# Mutating a minibinder against leucine-responsive regulatory protein

The target is bacterial leucine-responsive regulatory protein: MRKIDLDTMDRRILDTVQADGRISNADLADRVGLSPSACHRRLRRLEEEGVVEGYVALLNGGVLGRGMSVFVSITLDRQQEQDLAAFEAKVRECPEVMECYLMAGDSDYLLRVLVQDGADYERLHTQMLTRLPGVARVRSSFTLRTVAKRTAIPTD

The starting minibinder is: SDSLSDYTLTLTYDPKDPEAVEVVFLAIRAWQIALDGPDDPAARRRADELLEEVRRLAPGDEENERSARAAERSVRRLQQ

Predicted starting complex, target first:
């Protein structure tokens, strides 16, 4: 995959949009020092090239009763491609799993799940985690609070 | 200065072993109750009762005994 070449103006657009995805094109153009048409063309190009993957609302998990992250390390019985694929397919069906990573280390996968509390994690375990294929071992680590969770990527 | 990391809980278990699952979820429940009410005498008693149940179920299995010890350490630190 070819590296995208970003100029200074592209970086200013990206930094602004990452901070306020609802900014109007007129306000964005004014902030970065471009005409509205030049700003629109640059942002559209960044979107078409895949530098901007999309726009989403960020929700307050605590207000929605999903304020606790639990980090779950999974070890499978077997690590052949078919075993990985079966596990991954089932994990994708669970909306409480916010992130899932294939790990280079002692465990095969690291998941971050969002639940309300320990009782809600017990529900998730019973309804979903026990049904994941090939799981030999689980390590669950409970968080007390989120200190930082950033979305903006440095563009330098 | 206190460290909130002393109050966390990490448990390792075989999710297909119903005895291990029972120990783990009793441990999580004790920890949650202690976290929610560390100075509440009723919560402290309830957490202690759950730890007693964990201690009764854990013997005979090394991982269950590790889970029991982890739960006791975390609950005791929350209650200090």
């Amino acid at each position: 995959m070819r590296k995208i070449d970003l100029d200074t103006m592209d970086r200013r657009i990206l930094d602004t949009v990452q901070a306020d995805g609802r900014i109007s094109n007129a306000d964005l153009a004014d902030r970065v020092g471009l005409s509205p048409s030049a700003c629109h063309r640059r942002l559209r190009r960044l979107e078409e090239e895949g530098v901007v993957e999309g726009y989403v609302a960020l929700l307050n998990g605590g207000v929605l009763g999903r304020g606790m992250s639990v980090f779950v390390s999974i070890t499978l019985d077997r690590q052949q491609e078919q075993d990985l694929a079966a596990f991954e397919a089932k994990v994708r069906e669970c909306p409480e799993v916010m992130e899932c990573y294939l790990m280079a280390g002692d465990s095969d996968y690291l998941l971050r799940v969002l639940v309300q509390d320990g009782a809600d994690y017990e529900r998730l375990h019973t309804q979903m985690l026990t049904r994941l294929p090939g799981v030999a071992r689980v390590r669950s680590s409970f968080t007390l609070r989120t200190v930082a969770k950033r979305t903006a990527i440095p563009t330098d | 200065s206190d460290s909130l990391s002393d109050y966390t809980l990490t448990l390792t278990y075989d999710p297909k072993d119903p005895e291990a699952v029972e120990v783990v979820f009793l441990a999580i429940r004790a920890w949650q109750i202690a976290l929610d009410g560390p100075d509440d005498p009723a919560a402290r008693r309830r957490a202690d009762e759950l730890l007693e149940e964990v201690r009764r179920l854990a013997p005979g299995d090394e991982e269950n005994e590790r889970s029991a010890r982890a739960a006791e350490r975390s609950v005791r630190r929350l209650q200090q």

All structures and binding outcomes here are computed predictions, and none comes from an experiment.

## Round 1: Leu4Met + Thr12Ser + Leu35Gln

The binder's loop residue Leu4 grazes target Leu144 and Arg145. Its strand residue Thr12 rests on target Arg137 and Arg139, and Leu35, in its first helix, on target Leu144.

The variant ranks lower, so the starting design remains the baseline. Met4 changes little, Ser12 loses Arg137 and Gln35 only brushes Leu144. Removing a methyl group and making a hydrophobic contact polar probably loosens the packing.

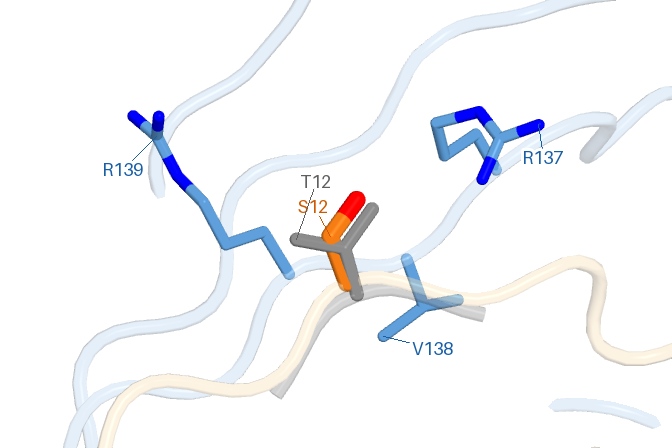
Thr12Ser beside target Arg137 and Arg139, with the old side chain gray, the new one orange and target residues blue. Only one of the repeated predictions is pictured each time, with dashes for its possible hydrogen bonds; only those that persist from model to model count as bonds in the text.

## Round 2: Thr8Leu + Tyr13Gln + Pro15Phe

On the binder's strand, Tyr13 hydrogen-bonds to target His125 and the Val138 backbone, packing against both residues. In the flanking loops, Thr8 touches target Leu144, and Pro15 meets target Val135, Arg137 and Val138.

Predicted affinity is far lower, and no reliable complex emerges. Losing the tyrosine ring is one plausible cause.

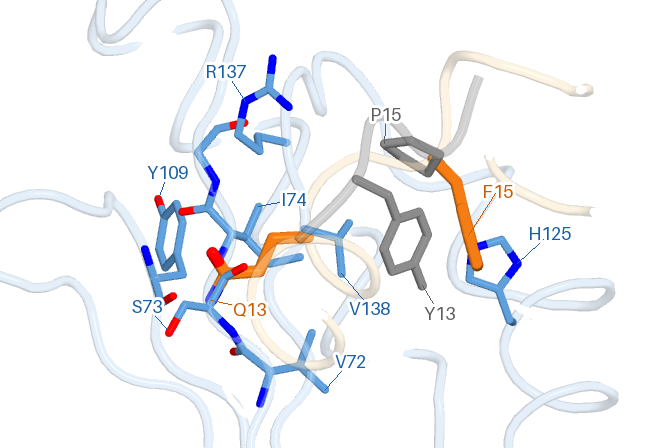
Tyr13Gln + Pro15Phe overlaid on the baseline pose, near target His125, Arg137 and Val138.

## Round 3: Leu9Val + Tyr13Ile + Lys16Tyr

Binder Leu9 and Tyr13 pair with the backbones of target Phe142 and Val138, while loop residue Lys16 skims target Asp77 and Val135.

This combination ranks far lower and cannot be placed with confidence. Isoleucine lacks tyrosine's ring and hydroxyl, again casting suspicion on position 13 without isolating it.

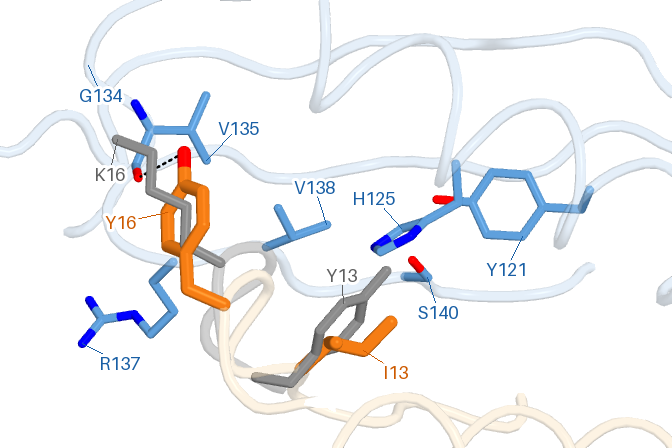
Tyr13Ile + Lys16Tyr near target His125, Val135 and Val138.

## Round 4: Thr8Trp + Thr10Ser + Asp14Tyr

Binder Thr8 contacts target Leu144. Strand residue Thr10 lies against target Arg139 and Ser141, hydrogen-bonding to the latter, and loop residue Asp14 brushes target Ala136 and Arg137.

The mutations are expected to reduce affinity sharply. The binding arrangement becomes uncertain, leaving no contacts to explain why.

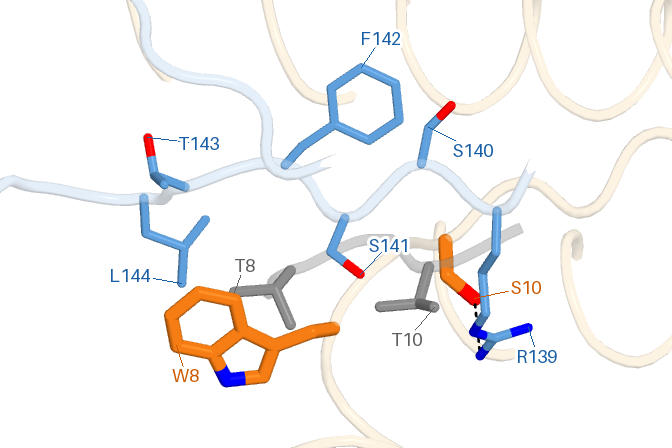
Thr8Trp + Thr10Ser along target Arg139 to Leu144.

## Round 5: Tyr7Met + Thr8Ser + Phe25Asp

Binder loop residue Tyr7 scarcely reaches target Leu144, which Thr8 touches. Phe25, in the first helix, lies against target Glu122 and His125.

Predicted affinity is higher, making this the baseline. Met7 and Ser8 both contact Leu144, and binder Leu9 settles against target Phe142. Asp25 hydrogen-bonds to His125 but brings negative charge close to Glu122. The added hydrophobic packing may outweigh that repulsion.

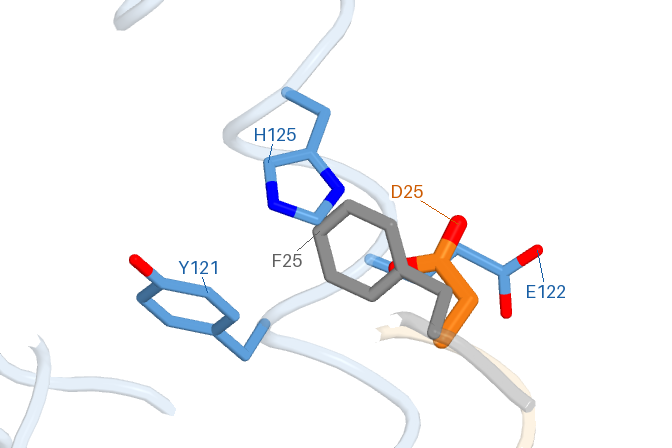
Phe25Asp beside target Tyr121, Glu122 and His125.

## Round 6: Asp25Phe + Trp31Met + Val54Ile

In the binder's first helix, Asp25 meets target Glu122 and His125, and Trp31 covers target Met68 and Phe142. Val54, in the second helix, has no stable target contact.

The modelled interface deteriorates greatly. Phe25 recovers its original packing, but Met31 misses Met68 and Ile54 remains uninvolved. Losing tryptophan's broad ring seems the likeliest cost.

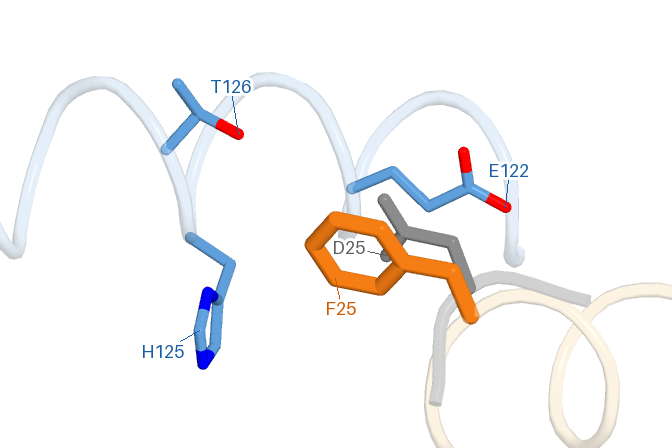
Asp25Phe near target Glu122, His125 and Thr126.

## Round 7: Leu11Phe + Pro15Leu + Glu63Asp

Binder strand residue Leu11 pairs with the backbone of target Ser140, and Pro15 touches target Val135 and Val138. From the third helix, Glu63 forms a salt bridge with target Arg137.

The design ranks lower. Yet the backbone bond and bridge survive, Phe11 adds target Phe142, and Leu15 adds target Leu129 and Thr130. Binder Met7, Ser8 and Thr12 all lose packing, suggesting that local gains disturb the fit elsewhere.

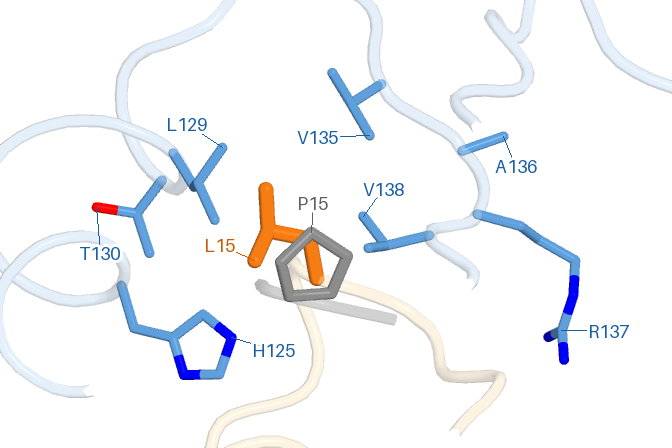
Pro15Leu among target Leu129, Thr130, Val135 and Val138.

## Round 8: Val24Gln + Ile28Val + Glu63Asp

In the binder's first helix, Val24 grazes target His125, while Ile28 nestles against target Gly118, Tyr121 and Phe142. Binder Glu63 bridges to target Arg137.

Predicted affinity is lower. Gln24 gains a hydrogen bond to His125 and Asp63 keeps the bridge, but the shorter Val28 loses Tyr121. The new bond may not repay the lost packing.

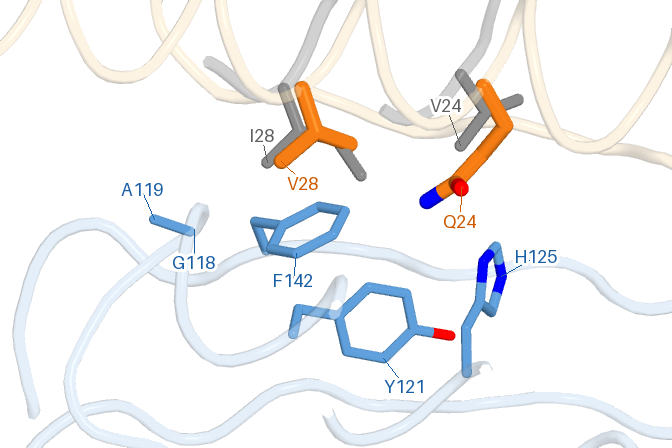
Val24Gln + Ile28Val near target Gly118, Tyr121, His125 and Phe142.

## Round 9: Met7Leu + Leu9Val + Thr12Trp

Binder Met7, Leu9 and Thr12 lean on target Leu144, Phe142 and Arg137, respectively.

Together the mutations are expected to reduce affinity. Leu7 and Val9 keep their partners, while Trp12 switches to target Arg139. These contacts offer no clear explanation.

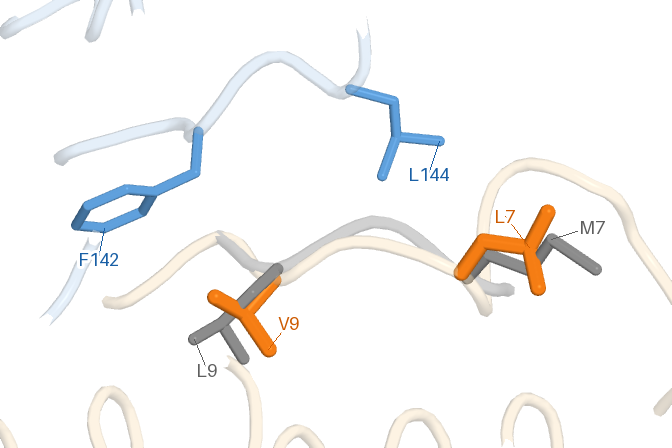
Met7Leu + Leu9Val beside target Phe142 and Leu144.

## Round 10: Lys16Glu + Val24Thr + Gln32His

Binder Lys16 and first-helix Gln32 hydrogen-bond to the target backbone at Val135 and Gly118, respectively. Binder Val24 lightly touches target His125.

The result ranks far lower. Thr24 changes little, but both hydrogen bonds vanish, although His32 contacts target Met68, Asp117 and Gly118. Those bonds probably matter, and nearby target Asp77 may repel Glu16.

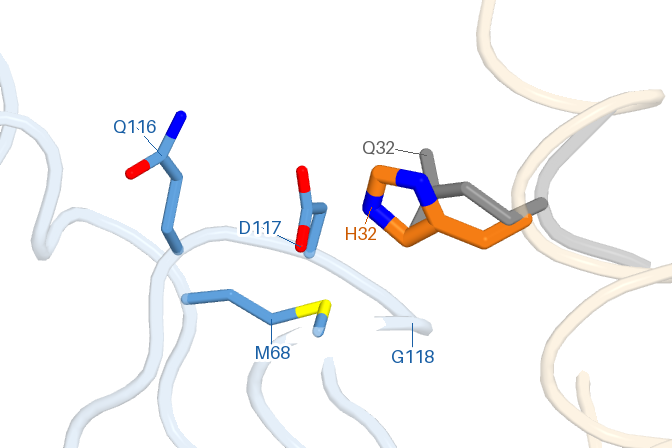
Gln32His beside target Met68, Asp117 and Gly118.

## Round 11: Ser8Thr + Val21Leu + Asp25Phe

Binder Ser8 touches target Leu144, and first-helix Val21 touches target His125. Binder Asp25 bonds to that histidine while sitting near target Glu122.

The modelled interface improves, and this variant becomes the baseline. Thr8 keeps Leu144, Leu21 only skims His125, and Phe25 lies against Glu122 and His125. Binder Tyr13 gains a hydrogen bond to target Ser140. Relieving charge repulsion may help, though rounds 5 and 6 show that position 25 alone does not decide the ranking.

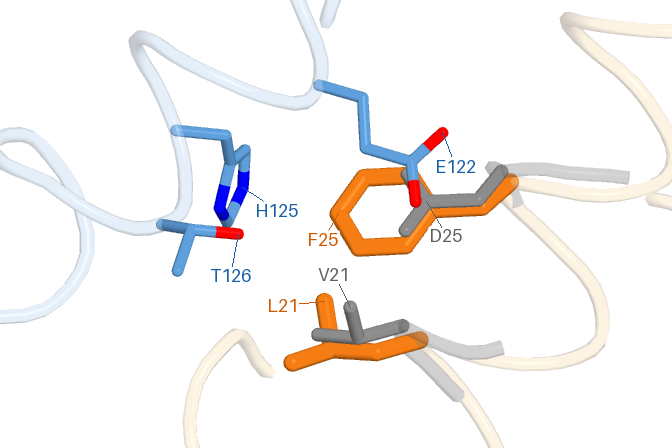
Val21Leu + Asp25Phe near target Glu122, His125 and Thr126.

## Round 12: Leu4Asp + Met7Leu + Trp31Met

Binder Leu4 brushes target Leu144 and Arg145, Met7 rests on that leucine, and Trp31 spans target Met68 and Phe142.

Predicted affinity is much lower. Asp4 disengages, Leu7 hardly reaches Leu144, and binder Arg29 loses its salt bridge to target Glu122. Met31 again misses Met68, strengthening the inference that this site favors a large aromatic side chain.

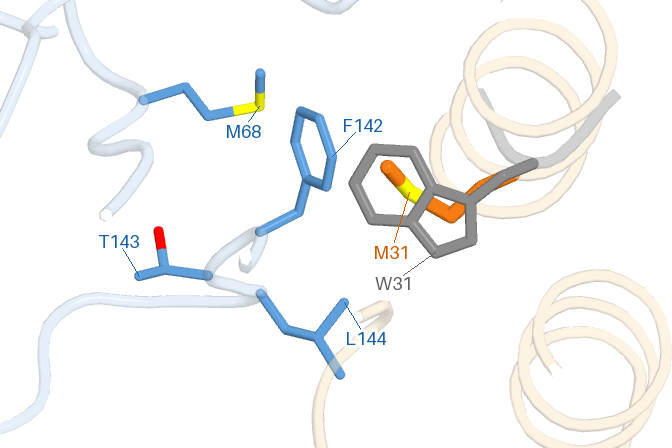
Trp31Met beside target Met68 and Phe142.

## Round 13: Leu11Lys + Thr12Asn + Glu63Asp

Binder Leu11 pairs with target Ser140, Thr12 contacts target Arg137 and Arg139, and Glu63 bridges to the first of those arginines.

The variant ranks far lower, with no dependable bound structure. A new charge at position 11 and asparagine, a poor strand former, at 12 might destabilize the pairing strand.

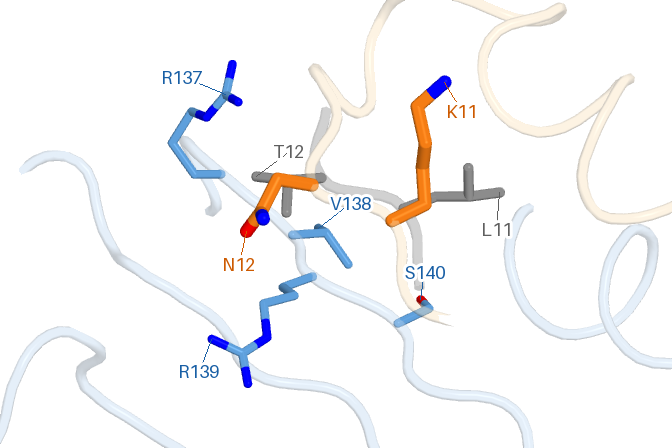
Leu11Lys + Thr12Asn along target Arg137 to Ser140.

## Round 14: Thr12Asp + Lys16Arg + Arg77Ala

Binder Thr12 lies against target Arg137 and Arg139. Binder Lys16 bridges to target Asp77 and bonds to the Val135 backbone. The binder's own Arg77, in its third helix, makes no lasting target contact.

These mutations are expected to enhance affinity and are carried forward. Asp12 forms salt bridges with both target arginines, plus a backbone hydrogen bond to Arg137. Arg16 keeps the Asp77 bridge, and Ala77 stays clear. Charge pairing at position 12 is the likeliest benefit, though it is not tested alone.

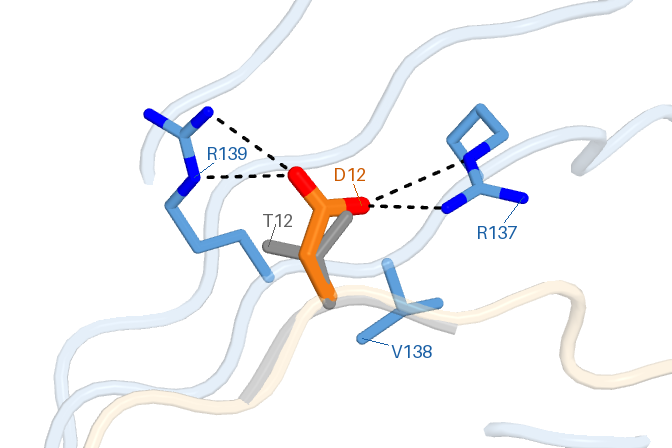
Thr12Asp beside target Arg137 and Arg139.

## Round 15: Pro15Lys + Gln32Met + Glu63Lys

Binder Pro15 contacts target Arg137 and Val138, Gln32 touches target Asp117 and bonds to the Gly118 backbone, and Glu63 pairs with target Arg137.

The modelled interface deteriorates severely. Lys15 and Met32 find new packing, but the Gly118 bond disappears, Lys63 leaves the target, and binder Asp12 loses its bridge to target Arg139. Adding positive charge near the target's arginines is probably unfavorable.

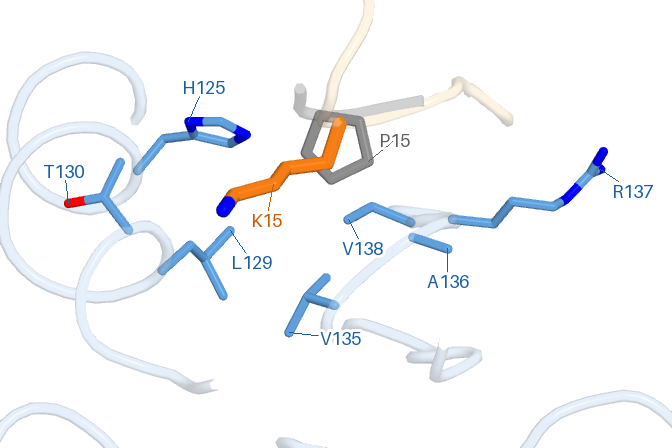
Pro15Lys near target Thr130, Val135, Ala136 and Val138.

## Round 16: Arg16Tyr + Ile28Val + Trp31Ile

Binder Arg16 bridges to target Asp77, while Ile28 and Trp31 together cover target Met68, Gly118, Tyr121 and Phe142.

This design ranks much lower, and its position on the target is unresolved. Shrinking two hydrophobic side chains while removing a charged partner may take away too much support.

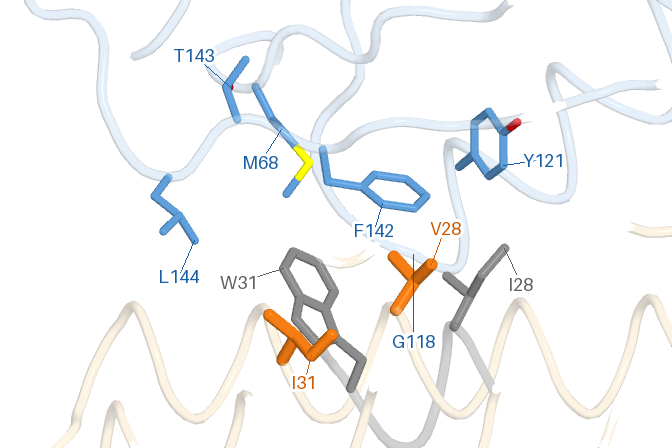
Ile28Val + Trp31Ile near target Met68, Tyr121 and Phe142.

## Round 17: Leu11Gln + Asp12Ala + Arg16Tyr

Binder Leu11 pairs with the backbone of target Ser140. Binder Asp12 bridges to target Arg137 and Arg139, and Arg16 to target Asp77.

Predicted affinity is far lower. Gln11 preserves the backbone bond, Ala12 touches Arg139 and Tyr16 meets target Val135, but the salt bridges at positions 12 and 16 are gone. Packing apparently cannot replace them.

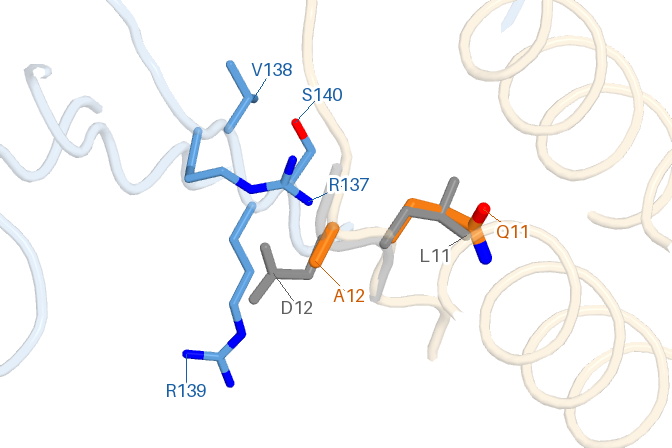
Leu11Gln + Asp12Ala along target Arg137 to Ser140.

## The resulting design: Tyr7Met + Thr12Asp + Lys16Arg + Val21Leu + Arg77Ala

The round 14 design is the best overall, with far higher predicted affinity than the start: SDSLSDMTLTLDYDPRDPEALEVVFLAIRAWQIALDGPDDPAARRRADELLEEVRRLAPGDEENERSARAAERSVRALQQ

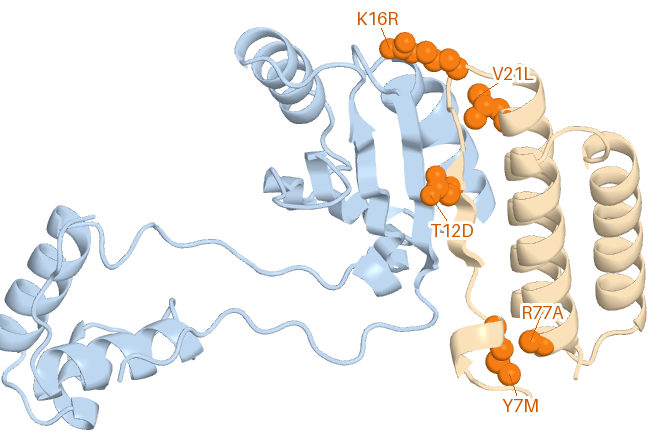
The final complex, with the target pale blue, the binder pale orange and side chains that differ from the start as orange spheres.

## What the predictions favor

Because mutations come in groups, these preferences are inferences. The predictions favor a binder strand whose positions 9, 11 and 13 pair with the backbones of target Phe142, Ser140 and Val138. Thr10 hydrogen-bonds to target Ser141, and Tyr13 offers target His125 both a ring and a hydrogen bond.

Around that strand, they favor complementary charges: Asp12 and Glu63 facing the target's Arg137 and Arg139 patch, a basic residue at 16 for target Asp77, and Arg29 for target Glu122. On the first helix, they favor bulky hydrophobic Ile28 and Trp31 over target Met68, Tyr121 and Phe142, with Gln32 bonding to the target backbone at Gly118. Binder position 25 appears more tolerant.

The modelled results argue against replacing Tyr13, shrinking positions 28 or 31, removing or reversing the paired charges, and adding packing at the expense of existing hydrogen bonds and salt bridges.